# Side-chain changes in a minibinder against an NTF2 family protein

The target is a nuclear transport factor 2 (NTF2) family protein from a Chloroflexota bacterium.

Target sequence: MSVDDRLAILDRIARYSYAWDGRDSDAYAALFTEDGVFEVYTGGDEPVIHNEGRAAIHAWARSIHTGEDPGLRRHPPGEQTRHNQSGTIFDELGGDHARTRSMLLSARQGPDDAIPVPSTTGVYSDEWRRTPEGWRIARRTLRMDIPRAR

Starting minibinder: GNAVLDALRFVALSFRDPIAERMIDLYIDFLREKERENGGEKVPHLAVREYYEDFVEAMRERFRDLSEEERERRLRALRRVLLRQIDLLEDV

Predicted starting complex, target first:
């Protein structure tokens, strides 16, 4: 276990938010291993989003980032999101793998907002793999704090 | 069941607005009809976005007996509710 490995993983965690919030689908997908998995849960036992493989993650992220439906604006012009990640802990760190958890607090601010508006809280649970190009996300699971229906 | 549709319903409750809750219930019914039309395949997250305009047009017909001013006001409120729901599920 090395300090350099911890710093590299922390850097890539931060790059996730910059890539997503900057609508850089290429940079976003590149954070994952080629067989990487991205999934999202709310309060239930089934994911609301499940993408297997970097190609699927890329296509899905691009669909969200481009928002080409003329009648639907998920991110109005001038709205900026910030996915703040904090409190990262290393549940496991070995030579070629790691496990981390990071808290998420996201917010957004559009042209009509005098102050930022909180959006989502949750926890990222990540599995990491060391590759020849560096550390990459093998699986990112976001559990949003949205409770399940009763 | 469908976790995407369950999440939509729960998010609607957080608005604490009975009109918004009814509108989301109608959208969930619309999406379940799409599931039935597609042989029972669960509506995935992205399809919630794709059916949005079809649903808005269906609701325009449902509001046909209202004045144009009242119909457009209700459609604007509906769009705002649906966009918020979609944003929350895509805020990853």
């Amino acid at each position: 276990m090395s300090v350099d490995d911890r710093l590299a993983i922390l850097d890539r965690i931060a790059r996730y938010s910059y890539a997503w919030d900057g609508r850089d689908s290429d940079a976003y997908a590149a954070l994952f291993t080629e067989d990487g998995v991205f999934e999202v849960y709310t309060g239930g036992d089934e994911p609301v989003i499940h993408n297997e493989g970097r190609a699927a993650i890329h296509a899905w992220a691009r669909s969200i980032h481009t928002g080409e439906d003329p009648g639907l604006r998920r991110h109005p012009p001038g709205e900026q999101t910030r996915h703040n990640q904090s409190g990262t802990i290393f549940d496991e760190l070995g030579g070629d793998h790691a496990r981390t958890r990071s808290m998420l607090l996201s917010a957004r601010q559009g042209p009509d907002d005098a102050i930022p508006v909180p959006s989502t809280t949750g926890v990222y649970s990540d599995e990491w793999r060391r590759t020849p190009e560096g550390w990459r996300i093998a699986r990112r699971t976001l559990r949003m704090d949205i409770p399940r229906a009763r | 069941g469908n976790a995407v549709l369950d999440a939509l319903r729960f998010v609607a409750l957080s608005f604490r607005d009975p009109i918004a809750e009814r509108m989301i219930d109608l959208y969930i019914d619309f999406l379940r009809e799409k599931e039935r039309e597609n042989g029972g395949e669960k509506v995935p997250h992205l399809a919630v976005r794709e059916y949005y305009e079809d649903f808005v047009e269906a609701m325009r017909e449902r509001f046909r007996d209202l004045s144009e001013e009242e119909r457009e006001r209700r459609l604007r409120a509906l769009r705002r509710v649906l966009l918020r729901q979609i944003d929350l599920l895509e805020d990853v």

All structures and outcomes here come from comparing computed models, not from measurement.

## 1. Candidate A7F

Binder Ala7, in helix 1, only grazes target Thr42 and Val48. Computed against the starting design, A7F is strongly positive for binding.

Phe7 rests against target Thr42 and Ile146, and the ring probably fills a space that a methyl group cannot. Elsewhere, binder His45 gains a hydrogen bond to target Trp60 and binder Arg49 a salt bridge to target Asp69, while a few other contacts lapse. This candidate becomes the running best.

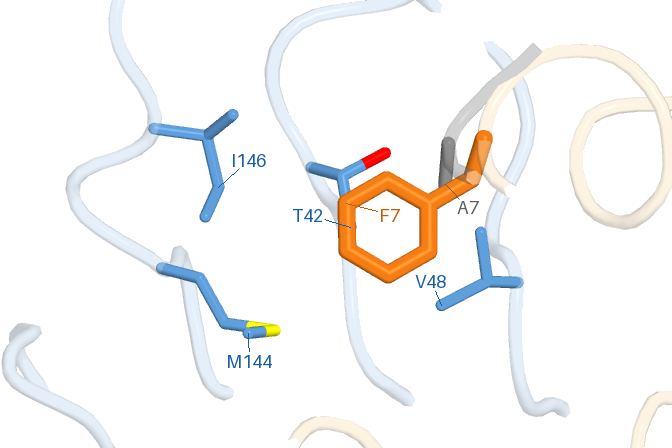
A7F, with the old side chain in gray, the new one in orange and target Thr42, Val48, Met144 and Ile146 in blue. Each close-up shows one of several predicted models, with close polar atoms joined by dashes; only those that persist from model to model count as bonds in the text.

## 2. Candidate E90K

Binder Glu90, in helix 4, touches target Ile64 and hydrogen-bonds to His75 and, through its backbone, to Trp20. With E90K, the binder is predicted to grip the target about the same.

Lys90 trades the Ile64 and His75 contacts for a backbone hydrogen bond to target His83, and it lies near the like charge of target Arg23. Gains and losses appear to cancel, and the change is not kept.

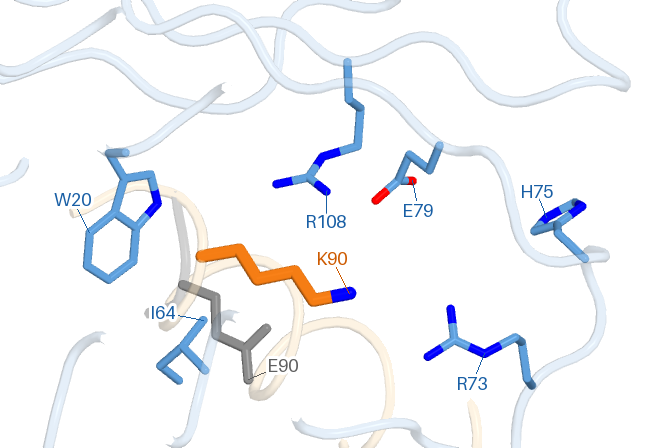
E90K with target Trp20, Ile64 and His75.

## 3. Candidate V92A

The binder's C-terminal Val92 sits among target Phe38, Val40, Trp60 and Leu142, its backbone hydrogen-bonded to Tyr16, His83 and Tyr124. In silico, the V92A variant's affinity is on par with the running best.

Ala92 keeps only the contact with Val40 and the bond to Tyr124. The contacts do not explain why such losses cost so little. Valine stays.

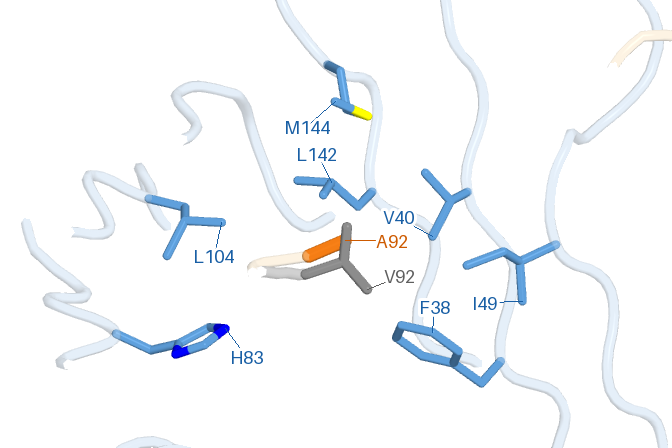
V92A among target Phe38, Val40, His83 and Leu142.

## 4. Candidate L82K

Binder Leu82, in helix 4, lies against Leu72 in a target loop. As for L82K, the modelled binder holds the target more loosely.

Lys82 still touches Leu72, and binder Arg79 gains a hydrogen bond to the backbone of target Gly71. A charged side chain is probably a poorer partner for the nonpolar Leu72, and the change is dropped.

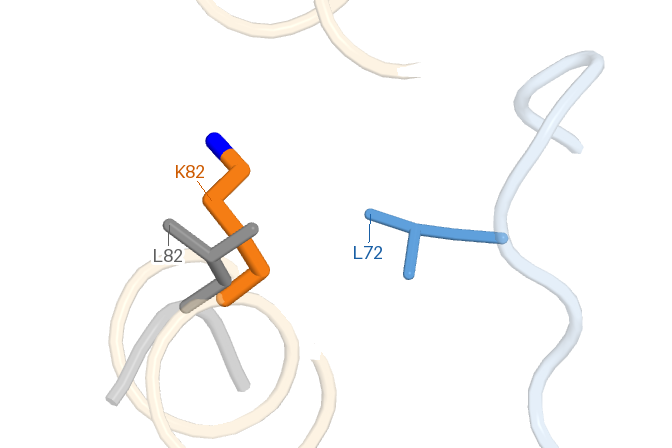
L82K beside target Leu72.

## 5. Candidate E50R

Binder Glu50, in helix 3, has no lasting contact with the target. Computed against the running best, E50R is positive for binding.

Arg50 forms a salt bridge with target Asp69, while binder Arg49 shifts its packing from Asp69 to target Leu72 and adds a backbone-to-backbone hydrogen bond there. Offering a positive charge to the acidic Asp69 likely helps secure this loop. E50R is carried forward.

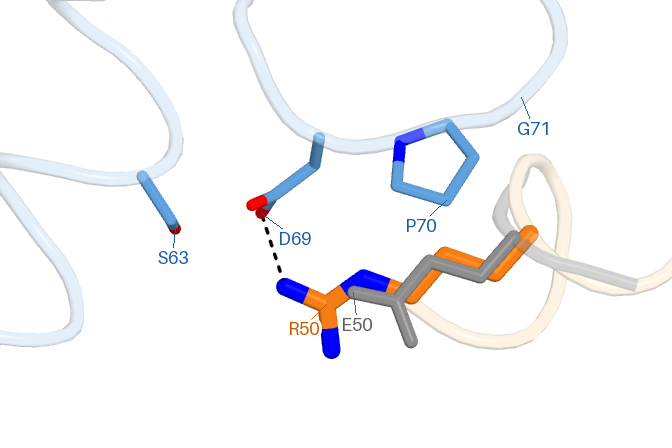
E50R with target Ser63, Asp69, Pro70 and Gly71.

## 6. Candidate F7H+Y52V

Binder Phe7 contacts target Thr42 and Ile146, and binder Tyr52, in helix 3, leans on target Leu72. With F7H+Y52V, the binder is predicted to grip the target far worse.

The variant cannot be placed reliably, so its contacts are unknown. A more polar ring at position 7 and a shorter side chain at 52 could each weaken nonpolar packing, but their effects cannot be separated. Neither is kept.

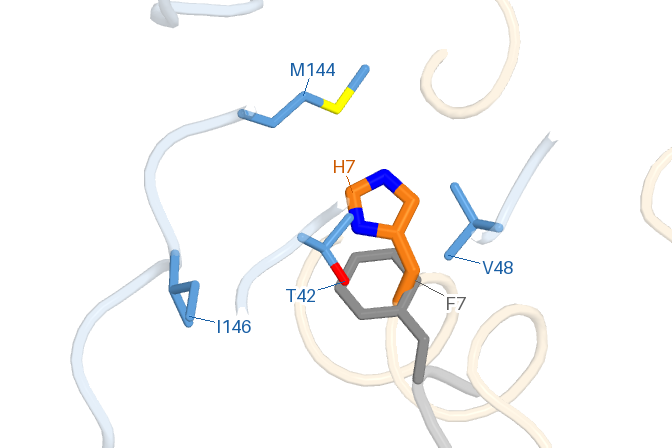
F7H with target Thr42, Val48, Met144 and Ile146.

## 7. Candidate H45Y

Binder His45, in helix 3, touches target Ile49 and hydrogen-bonds to Trp60. In silico, the H45Y variant's affinity declines relative to the running best.

Tyr45 loses the hydrogen bond and only brushes target Val48, Ile49 and Trp60. The larger ring seems unable to reproduce the fit of the compact imidazole, so histidine stays.

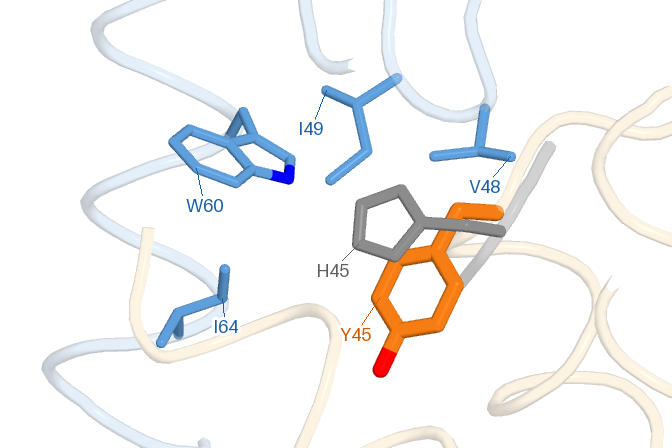
H45Y with target Val48, Ile49, Trp60 and Ile64.

## 8. Candidate A3S

Binder Ala3, early in helix 1, rests on target Glu46. In the case of A3S, predicted binding is much like that of the running best.

Ser3 keeps that contact and adds a hydrogen bond to the backbone of target Pro47. The new bond may simply replace one with water, for little net gain. The change is set aside.

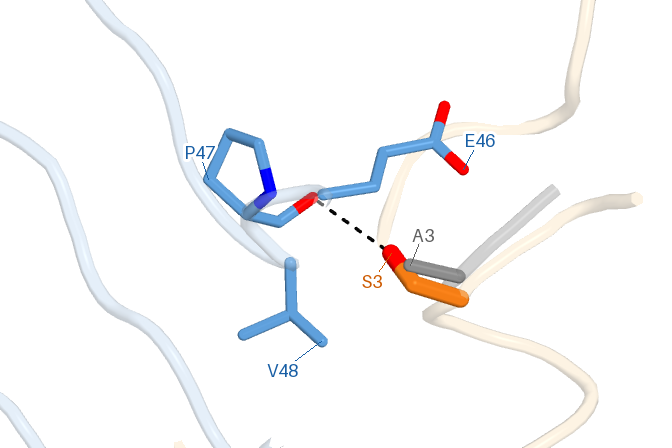
A3S beside target Glu46, Pro47 and Val48.

## 9. Candidate R16I

Binder Arg16, in the loop after helix 1, makes no consistent contact with the target. Computed against the running best, R16I is flat for binding.

Ile16 finds no stable partner either, which suggests that this position contributes little. Arginine stays.

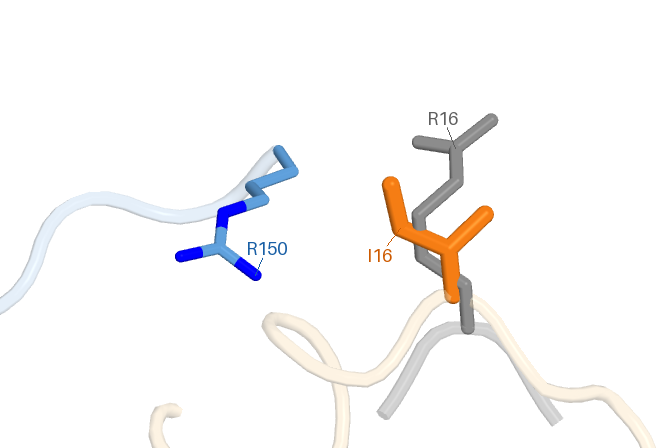
R16I with target Arg150.

## 10. Candidate I86G+D87Y

In helix 4, binder Ile86 contacts target Leu72, and binder Asp87 forms salt bridges with target Arg74 and Arg108. With I86G+D87Y, the predicted grip on the target is far worse.

No trustworthy arrangement of the complex emerges. Glycine removes a nonpolar side chain and tends to destabilize helices, while tyrosine removes the charge that pairs with both arginines. Either or both may be responsible, and the pair is dropped.

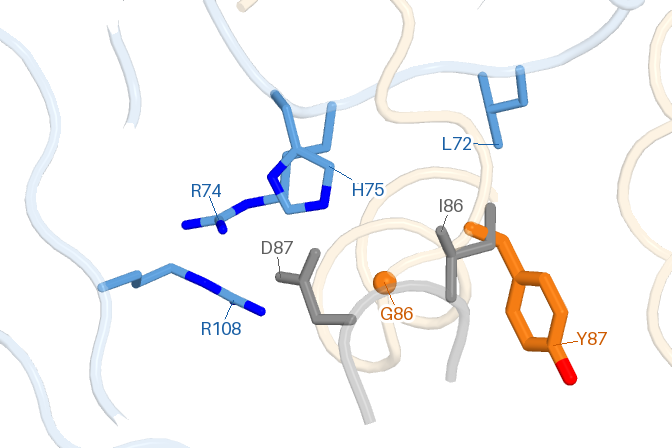
I86G+D87Y laid onto the earlier design's pose, with target Leu72, Arg74, His75 and Arg108.

## 11. Candidate D91N

Asp91, in the binder's tail, forms a salt bridge with target Arg108, touches and hydrogen-bonds to Ser119, and bonds through its backbone to His83. In silico, the D91N variant's affinity improves over the running best.

Asn91 gives up the salt bridge and the Ser119 hydrogen bond but adds a backbone bond to target Ser106. Binder Asp87 now bonds to Ser119, and binder Ile86 touches target Arg74. A neutral amide may cost less than a carboxylate to strip of water at this site. D91N is carried forward.

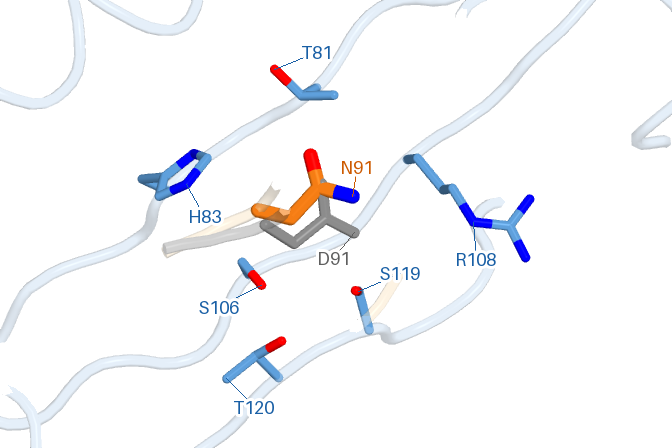
D91N with target His83, Ser106, Arg108 and Ser119.

## 12. Candidate F10Q+L88N

Binder Phe10, in helix 1, touches target Ile146. Binder Leu88, in helix 4, touches target Met144 and bonds through its backbone to Thr120. As for F10Q+L88N, the modelled binder holds the target more tightly.

The new residues keep those contacts, and Asn88 adds a hydrogen bond to the backbone of target Ser119. Binder Phe7 and Ser14 also reach target Met144 and Pro147, respectively. The added bond and a closer fit of helix 1 are both plausible causes, so neither change takes the credit alone. Both are carried forward.

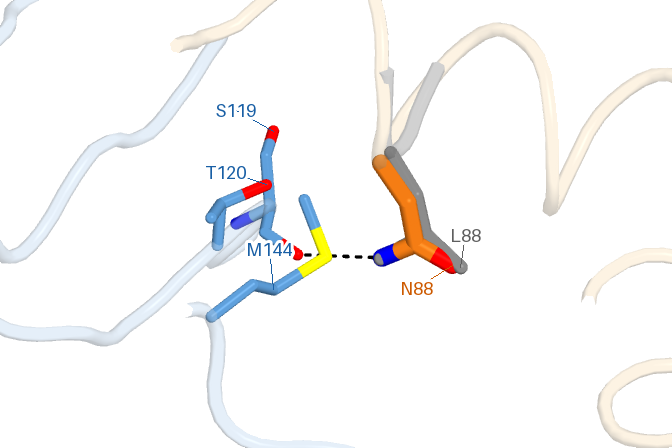
L88N with target Ser119, Thr120 and Met144.

## 13. Candidate N91T

Binder Asn91 lies against target Ser119, its backbone bonded to His83 and Ser106. Computed against the running best, N91T is flat for binding.

Thr91 hydrogen-bonds to target Ser106, Ser119 and Thr120 and also contacts Thr81 and His83. The richer network brings no clear benefit, which fits the idea that being neutral and polar matters most here. Asparagine stays.

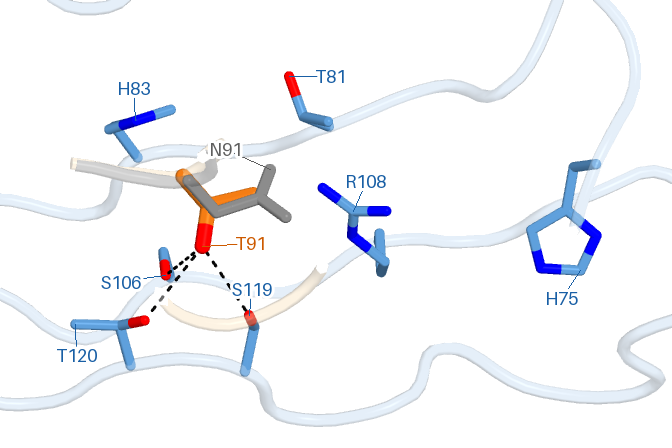
N91T with target Thr81, His83, Ser106, Ser119 and Thr120.

## 14. Candidate E90R

In the running best, binder Glu90 touches target Ile64. With E90R, the binder is predicted to grip the target far worse.

Arg90 keeps that contact and hydrogen-bonds to target His75, but binder Arg49 loses its backbone bond to target Leu72, and binder Arg50 its packing against target Asp69. Lysine was tolerated in an earlier background, so charge alone is an unlikely explanation. The bulkier guanidinium group may instead disturb the target loop that helix 3 holds. Glutamate stays.

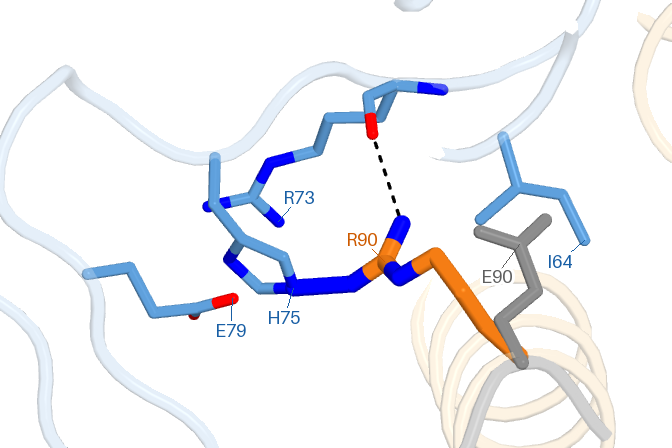
E90R with target Ile64, Arg73, His75 and Glu79.

## 15. Candidate V4A

Binder Val4, in helix 1, sits against target Val48. In silico, the V4A variant's affinity falls below that of the running best.

Ala4 scarcely reaches Val48, and the loss of this nonpolar contact is the likely cause. The change is dropped.

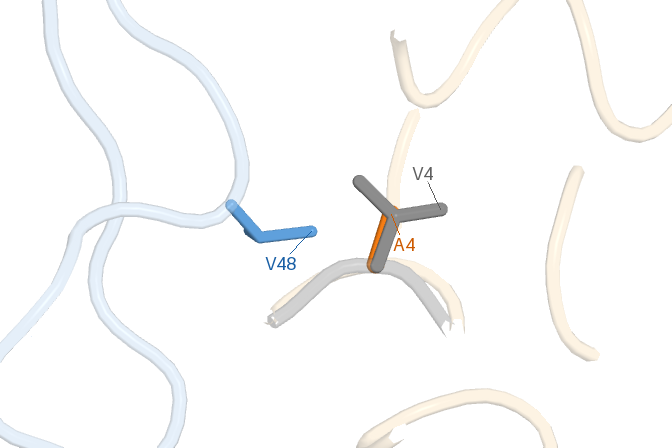
V4A beside target Val48.

## What the target wants from a binder

The best design overall is A7F+F10Q+E50R+L88N+D91N. It is predicted to bind far better than the start, and its interface is modelled with confidence.

Its sequence: GNAVLDFLRQVALSFRDPIAERMIDLYIDFLREKERENGGEKVPHLAVRRYYEDFVEAMRERFRDLSEEERERRLRALRRVLLRQIDNLENV

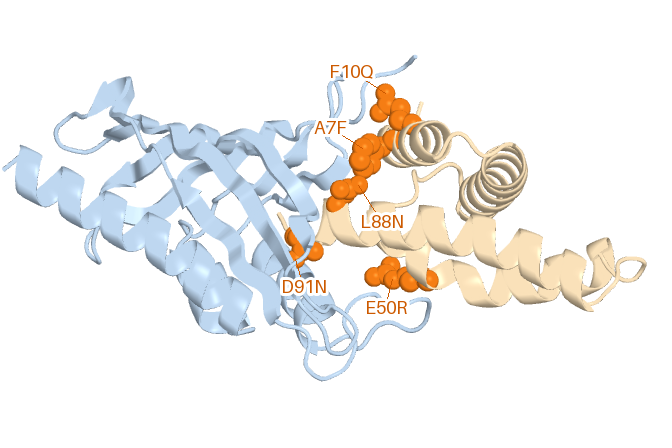
The whole final complex, with the target in pale blue, the binder in pale orange and the side chains that differ from the start as orange spheres.

In binder helix 1, the predictions favor nonpolar side chains large enough to reach the target: valine at 4 against target Val48, and phenylalanine at 7 against target Thr42, Met144 and Ile146. In helix 3, they favor histidine at 45 for target Trp60 and arginine at 50 for target Asp69. Target Leu72 appears to prefer hydrophobic neighbors, including binder Tyr52, Leu82 and Ile86, although only position 82 is tested alone.

Toward the binder's C terminus, the favored design pairs Asp87 with target Arg74 and Arg108 and has a neutral polar residue at 91, where asparagine and threonine fare alike. Asn88 is supported only together with Gln10. Binder residue 92 occupies a largely hydrophobic pocket, yet alanine serves about as well as valine.

The predictions disfavor alanine at binder position 4 or 7, tyrosine at 45, lysine at 82, acids at 50 or 91, and arginine at 90. They also weigh heavily against F7H+Y52V and I86G+D87Y, each of which alters two interface residues at once.